# Recognition of an actinomycete carrier domain by a nanobody

A binder for this site on a carrier domain-containing protein from Actinomycetes faces a mixed chemical problem. The target's helices and loops present carboxylates, arginines and nonpolar side chains close together, and burying a charged group costs hydration that new interactions must repay. All structures here are models, and the effects on binding are computed estimates, untested by experiment.

Target sequence: MTDVGVPGRGELARIIREAVSDVLGTDPEEIEETTDLRAEFRIDSLELMDIGARLETALRVALPVSDLTEAVTVGEAIDLVLSRLERPA

Starting nanobody: QVQLVESGGGLVQAGGSLRLSCAASGITIGSYSMGWYRQAPGKERELVAGITRYRGSTYYADSVKGRFTISRDNAKNTVYLQMNSLKPEDTAVYYCAALSNVSGRVDYWGQGTQVTVSS

Predicted starting complex, target first:
Amino acid sequence: MTDVGVPGRGELARIIREAVSDVLGTDPEEIEETTDLRAEFRIDSLELMDIGARLETALRVALPVSDLTEAVTVGEAIDLVLSRLERPA
Amino acid sequence: QVQLVESGGGLVQAGGSLRLSCAASGITIGSYSMGWYRQAPGKERELVAGITRYRGSTYYADSVKGRFTISRDNAKNTVYLQMNSLKPEDTAVYYCAALSNVSGRVDYWGQGTQVTVSS
């Protein structure tokens, strides 16, 4: 069953890259699915909260910071958010 | 060598104001989210205010919201905490911090500056 209004993975990836790039001050093109934000950008907990808040607004979904910290790479974050949109907790 | 040096602490009457400064050397503060923590005797150190490195989004603990303001001056490599309407409960050692990754760790701490609010 396809949930109406759930973006495809490609569109979700674009939304996540834009949120990350806005907070980190980088070009979205520098953010790849294999990017490890902690290792490559030294992202901190305040920045992650800011990214999460931006995504919650854009996608109308609850994204606790604890969930986002489970992902190591951007690709894992995309998959986590997608699963939340398809199976809201 | 990284140093964060706090200043501006002291003794103040309740209802008064203080402005804390944190002068940094060895790092560029614009490359870090910066925070002010405080620790009262017998209590754990708590984050009071924070500012994100690129966008400057701010965070405040509920106990200080509306009374404290974090800011920074990248040209002077300095972070500030304006503390208004001070209460005896604000008495603590205040620490400047450069935040680490999402684990909640702090990469660098200052030595701390004492703020004492008398009734």

Numbering is sequential along each chain. Each round makes a substitution in the working design, the best binder so far, and is judged against it.

(1) The Tyr32Asp variant is predicted to associate with the target less readily than the starting design. Binder Tyr32, in CDR1, has no steady target contact, and the aspartate variant yields no reliable pose. The contacts cannot explain the loss, and tyrosine stays.

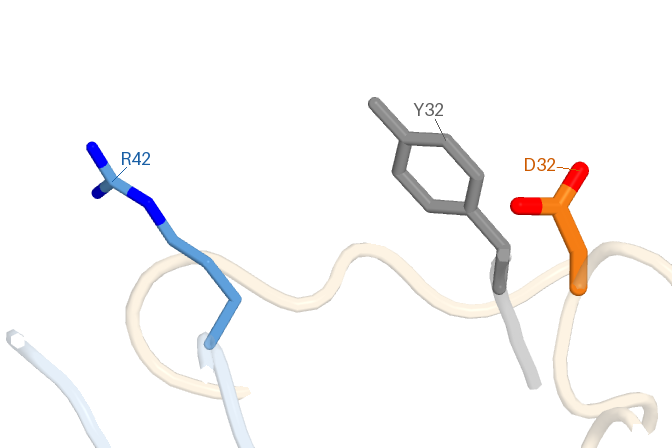
Tyr32Asp near target Arg42, with the old side chain gray, the new one orange and target residues blue. Dashes in these pictures mark polar contacts in a single prediction; the text follows the consensus of the predictions, so the two can differ.

(2) Bearing Tyr54Arg in CDR2, the binder is predicted to bind more strongly. Tyrosine rests against target Leu24. Arginine keeps that contact, adds packing and a salt bridge with target Glu47, and hydrogen-bonds to the target backbone at Phe41 and Arg42. These polar bonds plausibly outweigh the packing lost by binder Arg53 on target Glu47 and by binder Arg55 on target Asp22. This variant becomes the working design.

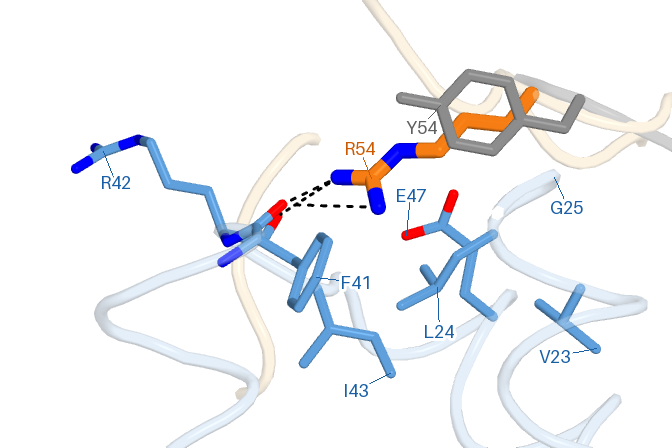
Tyr54Arg with target Leu24, Phe41, Arg42 and Glu47.

(3) In the Tyr59Ala variant, the modeled interaction is weakened. This CDR2 tyrosine lies against target Met49, a favorable pairing of aromatic ring and thioether. Alanine probably cannot cover the methionine, although no dependable pose emerges to confirm this. Tyrosine is retained.

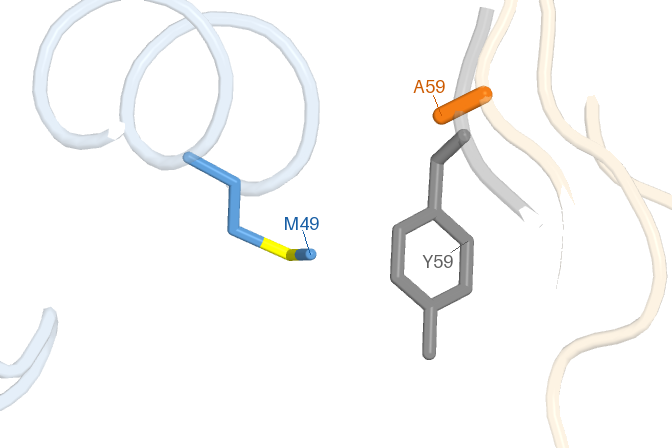
Tyr59Ala beside target Met49.

(4) Against this target, Leu99Ile makes for a better predicted binder and is carried forward. Both isomers pack from CDR3 against target Leu46, so the contacts do not distinguish them. Branching nearer the backbone may improve the fit or steady the loop.

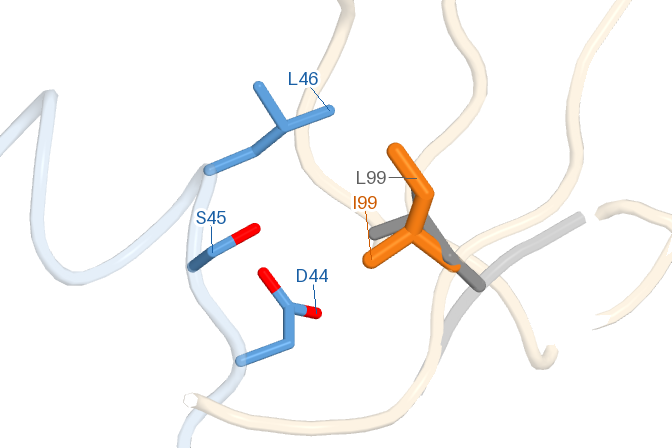
Leu99Ile with target Asp44, Ser45 and Leu46.

(5) Consider Ser103Glu, which leaves predicted binding about the same. The CDR3 serine only grazes target Ser45. Glutamate also brushes target Arg38 but forms no salt bridge, suggesting a position too peripheral for the charge to matter. Serine stays.

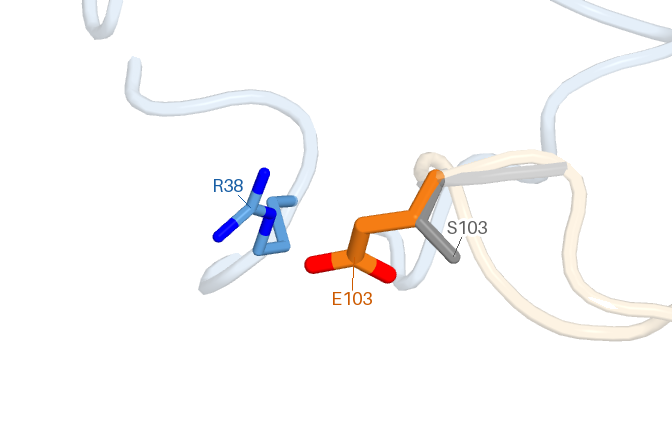
Ser103Glu near target Arg38.

(6) The Ser100Ile variant is expected to associate less readily than the working design. In CDR3, serine lightly touches target Arg42 and Asp44, while isoleucine skims only Asp44. Binder Arg54 also loses its hydrogen bond to the target Arg42 backbone. Nonpolar bulk seems to disturb this polar region without finding a partner, and it is not adopted.

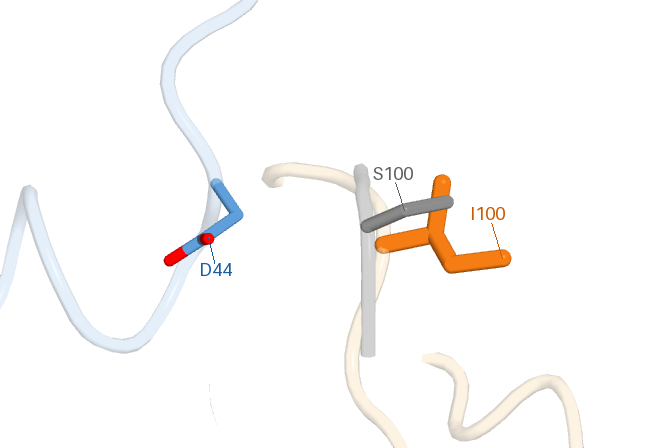
Ser100Ile near target Asp44.

(7) With Val102Ile in CDR3, the binder has essentially unchanged predicted affinity. Valine packs against target Arg38 and Ile43, and isoleucine extends this to Leu48. There appears to be room for another carbon but little reward for it, so valine remains.

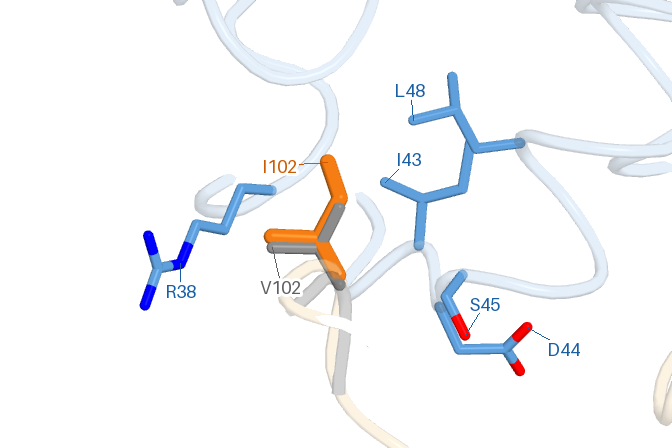
Val102Ile with target Arg38, Ile43 and Leu48.

(8) In the Arg54Gln variant, the computed interaction is greatly weakened. Glutamine still meets target Leu24 but gives up the contacts with Glu47, salt bridge included, and the bonds to the Phe41 and Arg42 backbone. Binder Ile99 gains a contact with target Asp44, evidently poor compensation. A shorter, neutral amide seems unable to replace the guanidinium group, and arginine is kept.

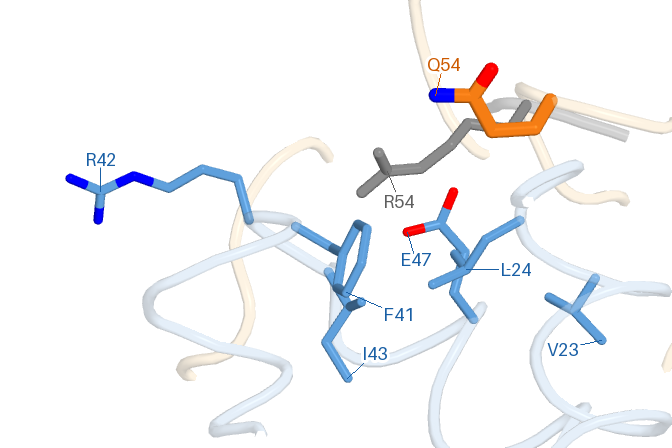
Arg54Gln with target Leu24, Phe41, Arg42 and Glu47.

(9) Arg55Phe makes for a far worse predicted binder. This CDR2 arginine hydrogen-bonds to the backbone of target Asp22 and lies against Val23 and Gly25. Phenylalanine contacts Leu24 and Gly25 instead, and binder Ile99 loses its packing on target Leu46. The rigid ring may shift the binder enough to disturb distant contacts. The working design is unchanged.

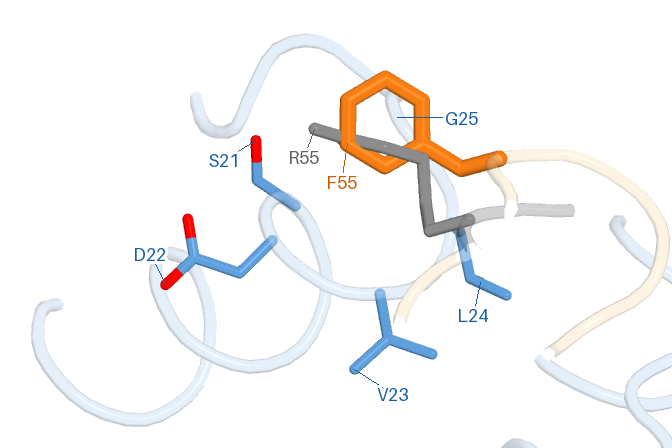
Arg55Phe beside target Ser21 through Gly25.

(10) Val102Glu hurts predicted binding and is set aside. Valine's packing on target Arg38 and Ile43 disappears, and glutamate finds no lasting partner, even in Arg38. The backbone hydrogen bond between binder Asn101 and target Ser45 also goes. New contacts from binder Arg55 to target Leu24, and from binder Tyr59 to target Leu46 and Ala53, do not compensate. Since isoleucine is tolerated, position 102 appears to need a nonpolar side chain.

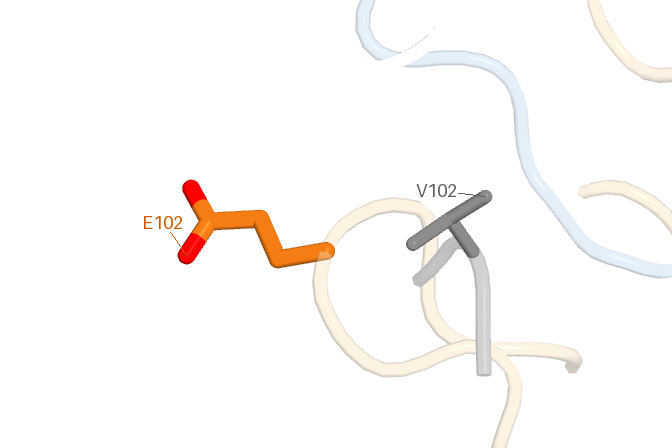
Val102Glu, with the old binder overlaid on the new pose and no target residue near enough to draw.

(11) The Arg55Val variant is predicted to associate more readily and becomes the working design. Valine gives up the bond to the target Asp22 backbone and the Gly25 contact but keeps the packing on Val23, while binder Arg54 gains contact with target Phe41. That hydrogen bond is apparently dispensable. Taken with the phenylalanine result, this suggests that a compact nonpolar group fits best against Val23.

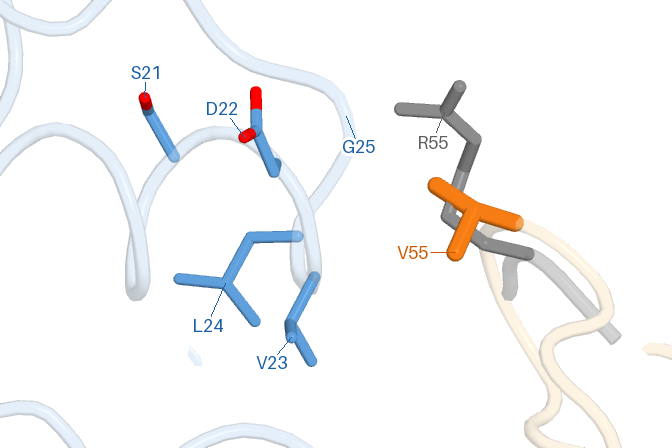
Arg55Val beside target Ser21 through Gly25.

(12) Bearing Gly104Glu, the binder is expected to bind less strongly. The CDR3 glycine has only a glancing contact with target Ser45, and glutamate has no persistent one. Binder Tyr59 gains target Ala53, but binder Arg54 loses target Phe41. The loop may depend on glycine's conformational freedom, though the contacts do not establish this. Glycine stays.

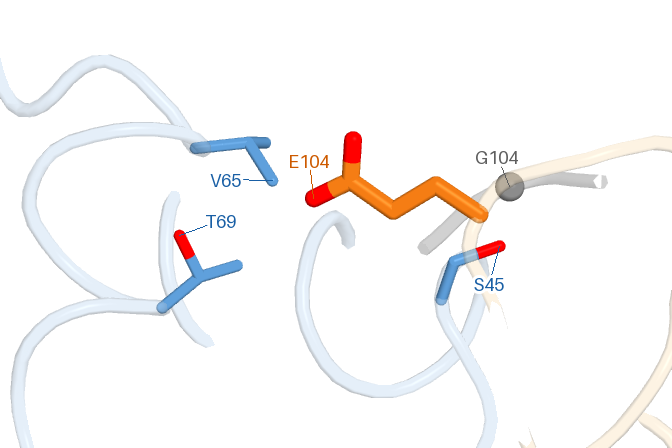
Gly104Glu with target Ser45, Val65 and Thr69.

(13) In the Asn101Ile variant, the modeled interaction is weakened. The main chain of this CDR3 asparagine hydrogen-bonds to that of target Ser45. Isoleucine loses this bond and rests on target Arg42. Binder Arg54 loses its bond to the Arg42 backbone, and binder Val102 leaves target Arg38. Asparagine, which is retained, may favor the loop shape that aligns the two main chains.

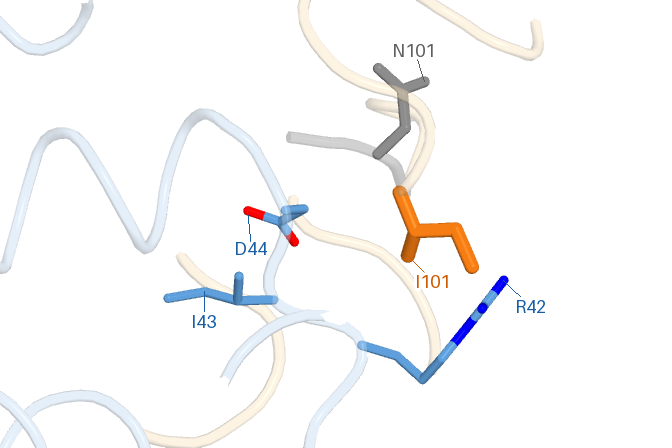
Asn101Ile with target Arg42, Ile43 and Asp44.

(14) Asn101Pro makes for a much poorer predicted binder and is not kept. The bond to target Ser45 again disappears, and proline scarcely reaches target Arg42. Binder Arg54 and Val102 lose their packing on target Phe41 and Arg38, respectively, while binder Tyr59 gains target Leu46, Asp50 and Ala53. Proline restricts the backbone and lacks an amide hydrogen, so it plausibly disrupts the loop more than isoleucine does.

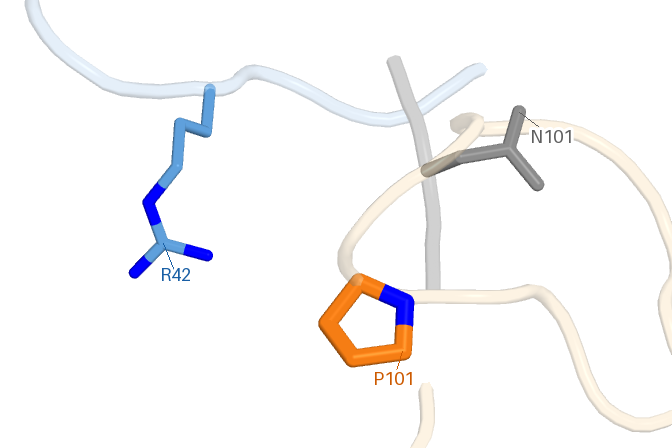
Asn101Pro near target Arg42, with the old binder overlaid on the new pose.

(15) Consider Thr52His, which sharply reduces predicted binding. The CDR2 threonine sits against target Leu46 and Glu47. Histidine keeps both, reaches Val23 and Asp50, and hydrogen-bonds to Asp50. However, binder Ser57 loses its bonds to target Asp50 and target Arg54, and binder Val55 moves from target Val23 to Gly25. Binder Tyr59 and Ile99 gain contacts with target Asp50 and Asp44, respectively. The ring seems to win its contacts by displacing better ones, so threonine stays.

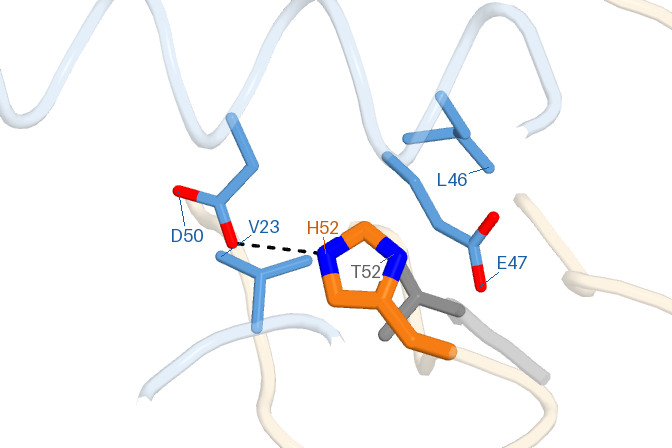
Thr52His with target Val23, Leu46, Glu47 and Asp50.

(16) The Arg54Lys variant is predicted to associate less readily than the working design. Lysine preserves the charge and the contact with target Leu24, yet loses the Glu47 salt bridge, the Phe41 packing and the bonds to the Phe41 and Arg42 backbone. Charge alone appears insufficient: arginine's longer reach and planar array of donors can engage several acceptors at once. Arginine remains.

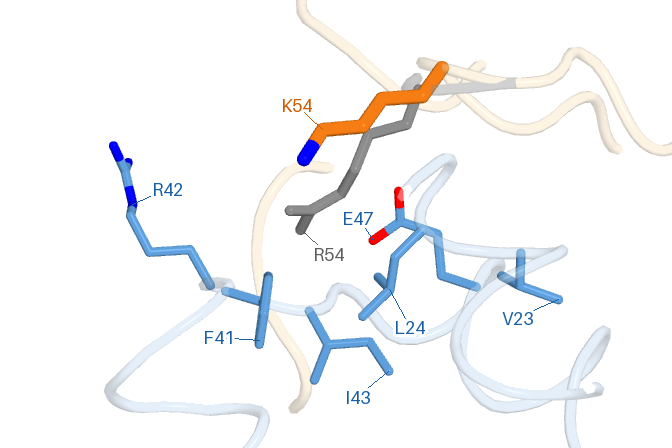
Arg54Lys with target Leu24, Phe41, Arg42 and Glu47.

(17) With Ser57Arg in CDR2, the binder is predicted to bind far less strongly. Serine hydrogen-bonds to target Asp50 and target Arg54. Arginine packs against both and against Val23, and forms a salt bridge with Asp50, but it brings its positive charge close to target Arg54. The binder's own Arg54 also loses its bond to the target Arg42 backbone. Repulsion and crowding probably outweigh the new ion pair, and serine is retained.

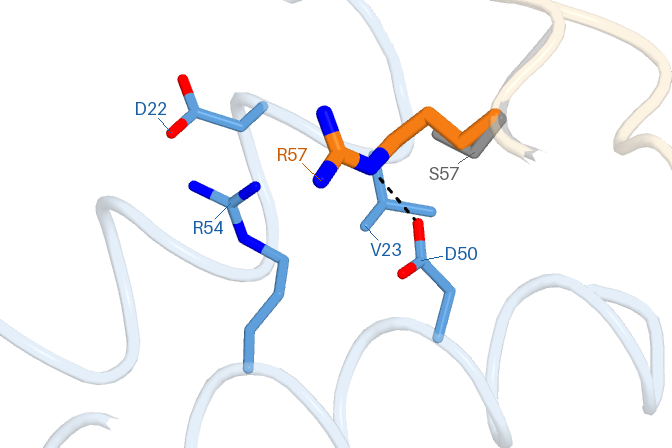
Ser57Arg with target Asp22, Val23, Asp50 and Arg54.

The best design overall is Tyr54Arg/Arg55Val/Leu99Ile. It is predicted to bind far better than the starting nanobody, and its modeled interface carries moderate confidence.

Final sequence: QVQLVESGGGLVQAGGSLRLSCAASGITIGSYSMGWYRQAPGKERELVAGITRRVGSTYYADSVKGRFTISRDNAKNTVYLQMNSLKPEDTAVYYCAAISNVSGRVDYWGQGTQVTVSS

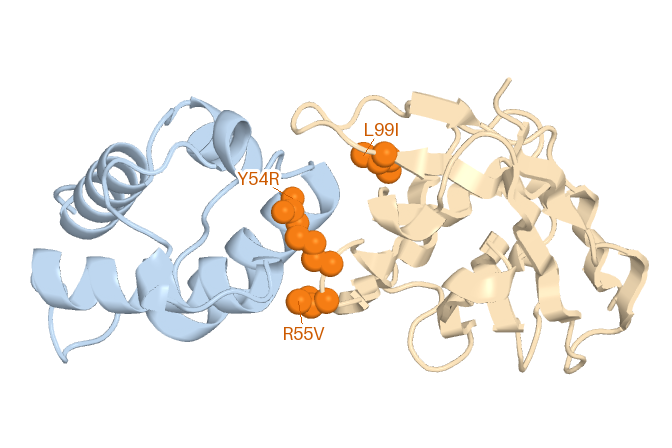
The final complex, with the target pale blue, the binder pale orange and the substituted side chains as orange spheres.

For this target, the predictions favor arginine at binder position 54, where it joins target Glu47 to the Phe41 and Arg42 backbone. Binder Arg53 and Ser33, never varied, complete this polar network, Arg53 pairing with target Asp44 and Glu47 and Ser33 bonding to Asp44. Modest aliphatic side chains are favored around it: valine at 55 against target Val23, isoleucine at 99 against target Leu46, and valine or isoleucine at 102 against target Arg38. Binder Tyr59 covers target Met49, Thr52 and Ser57 supply small hydroxyl-bearing side chains, and Asn101 maintains the main-chain bond to target Ser45.

The models argue against bulky replacements at binder positions 52, 55, 57 and 100, positive charge beside target Arg54, acidic residues at 32, 102 and 104, and isoleucine or proline at 101. Added contacts are favored only when the central polar network and the packing around it survive.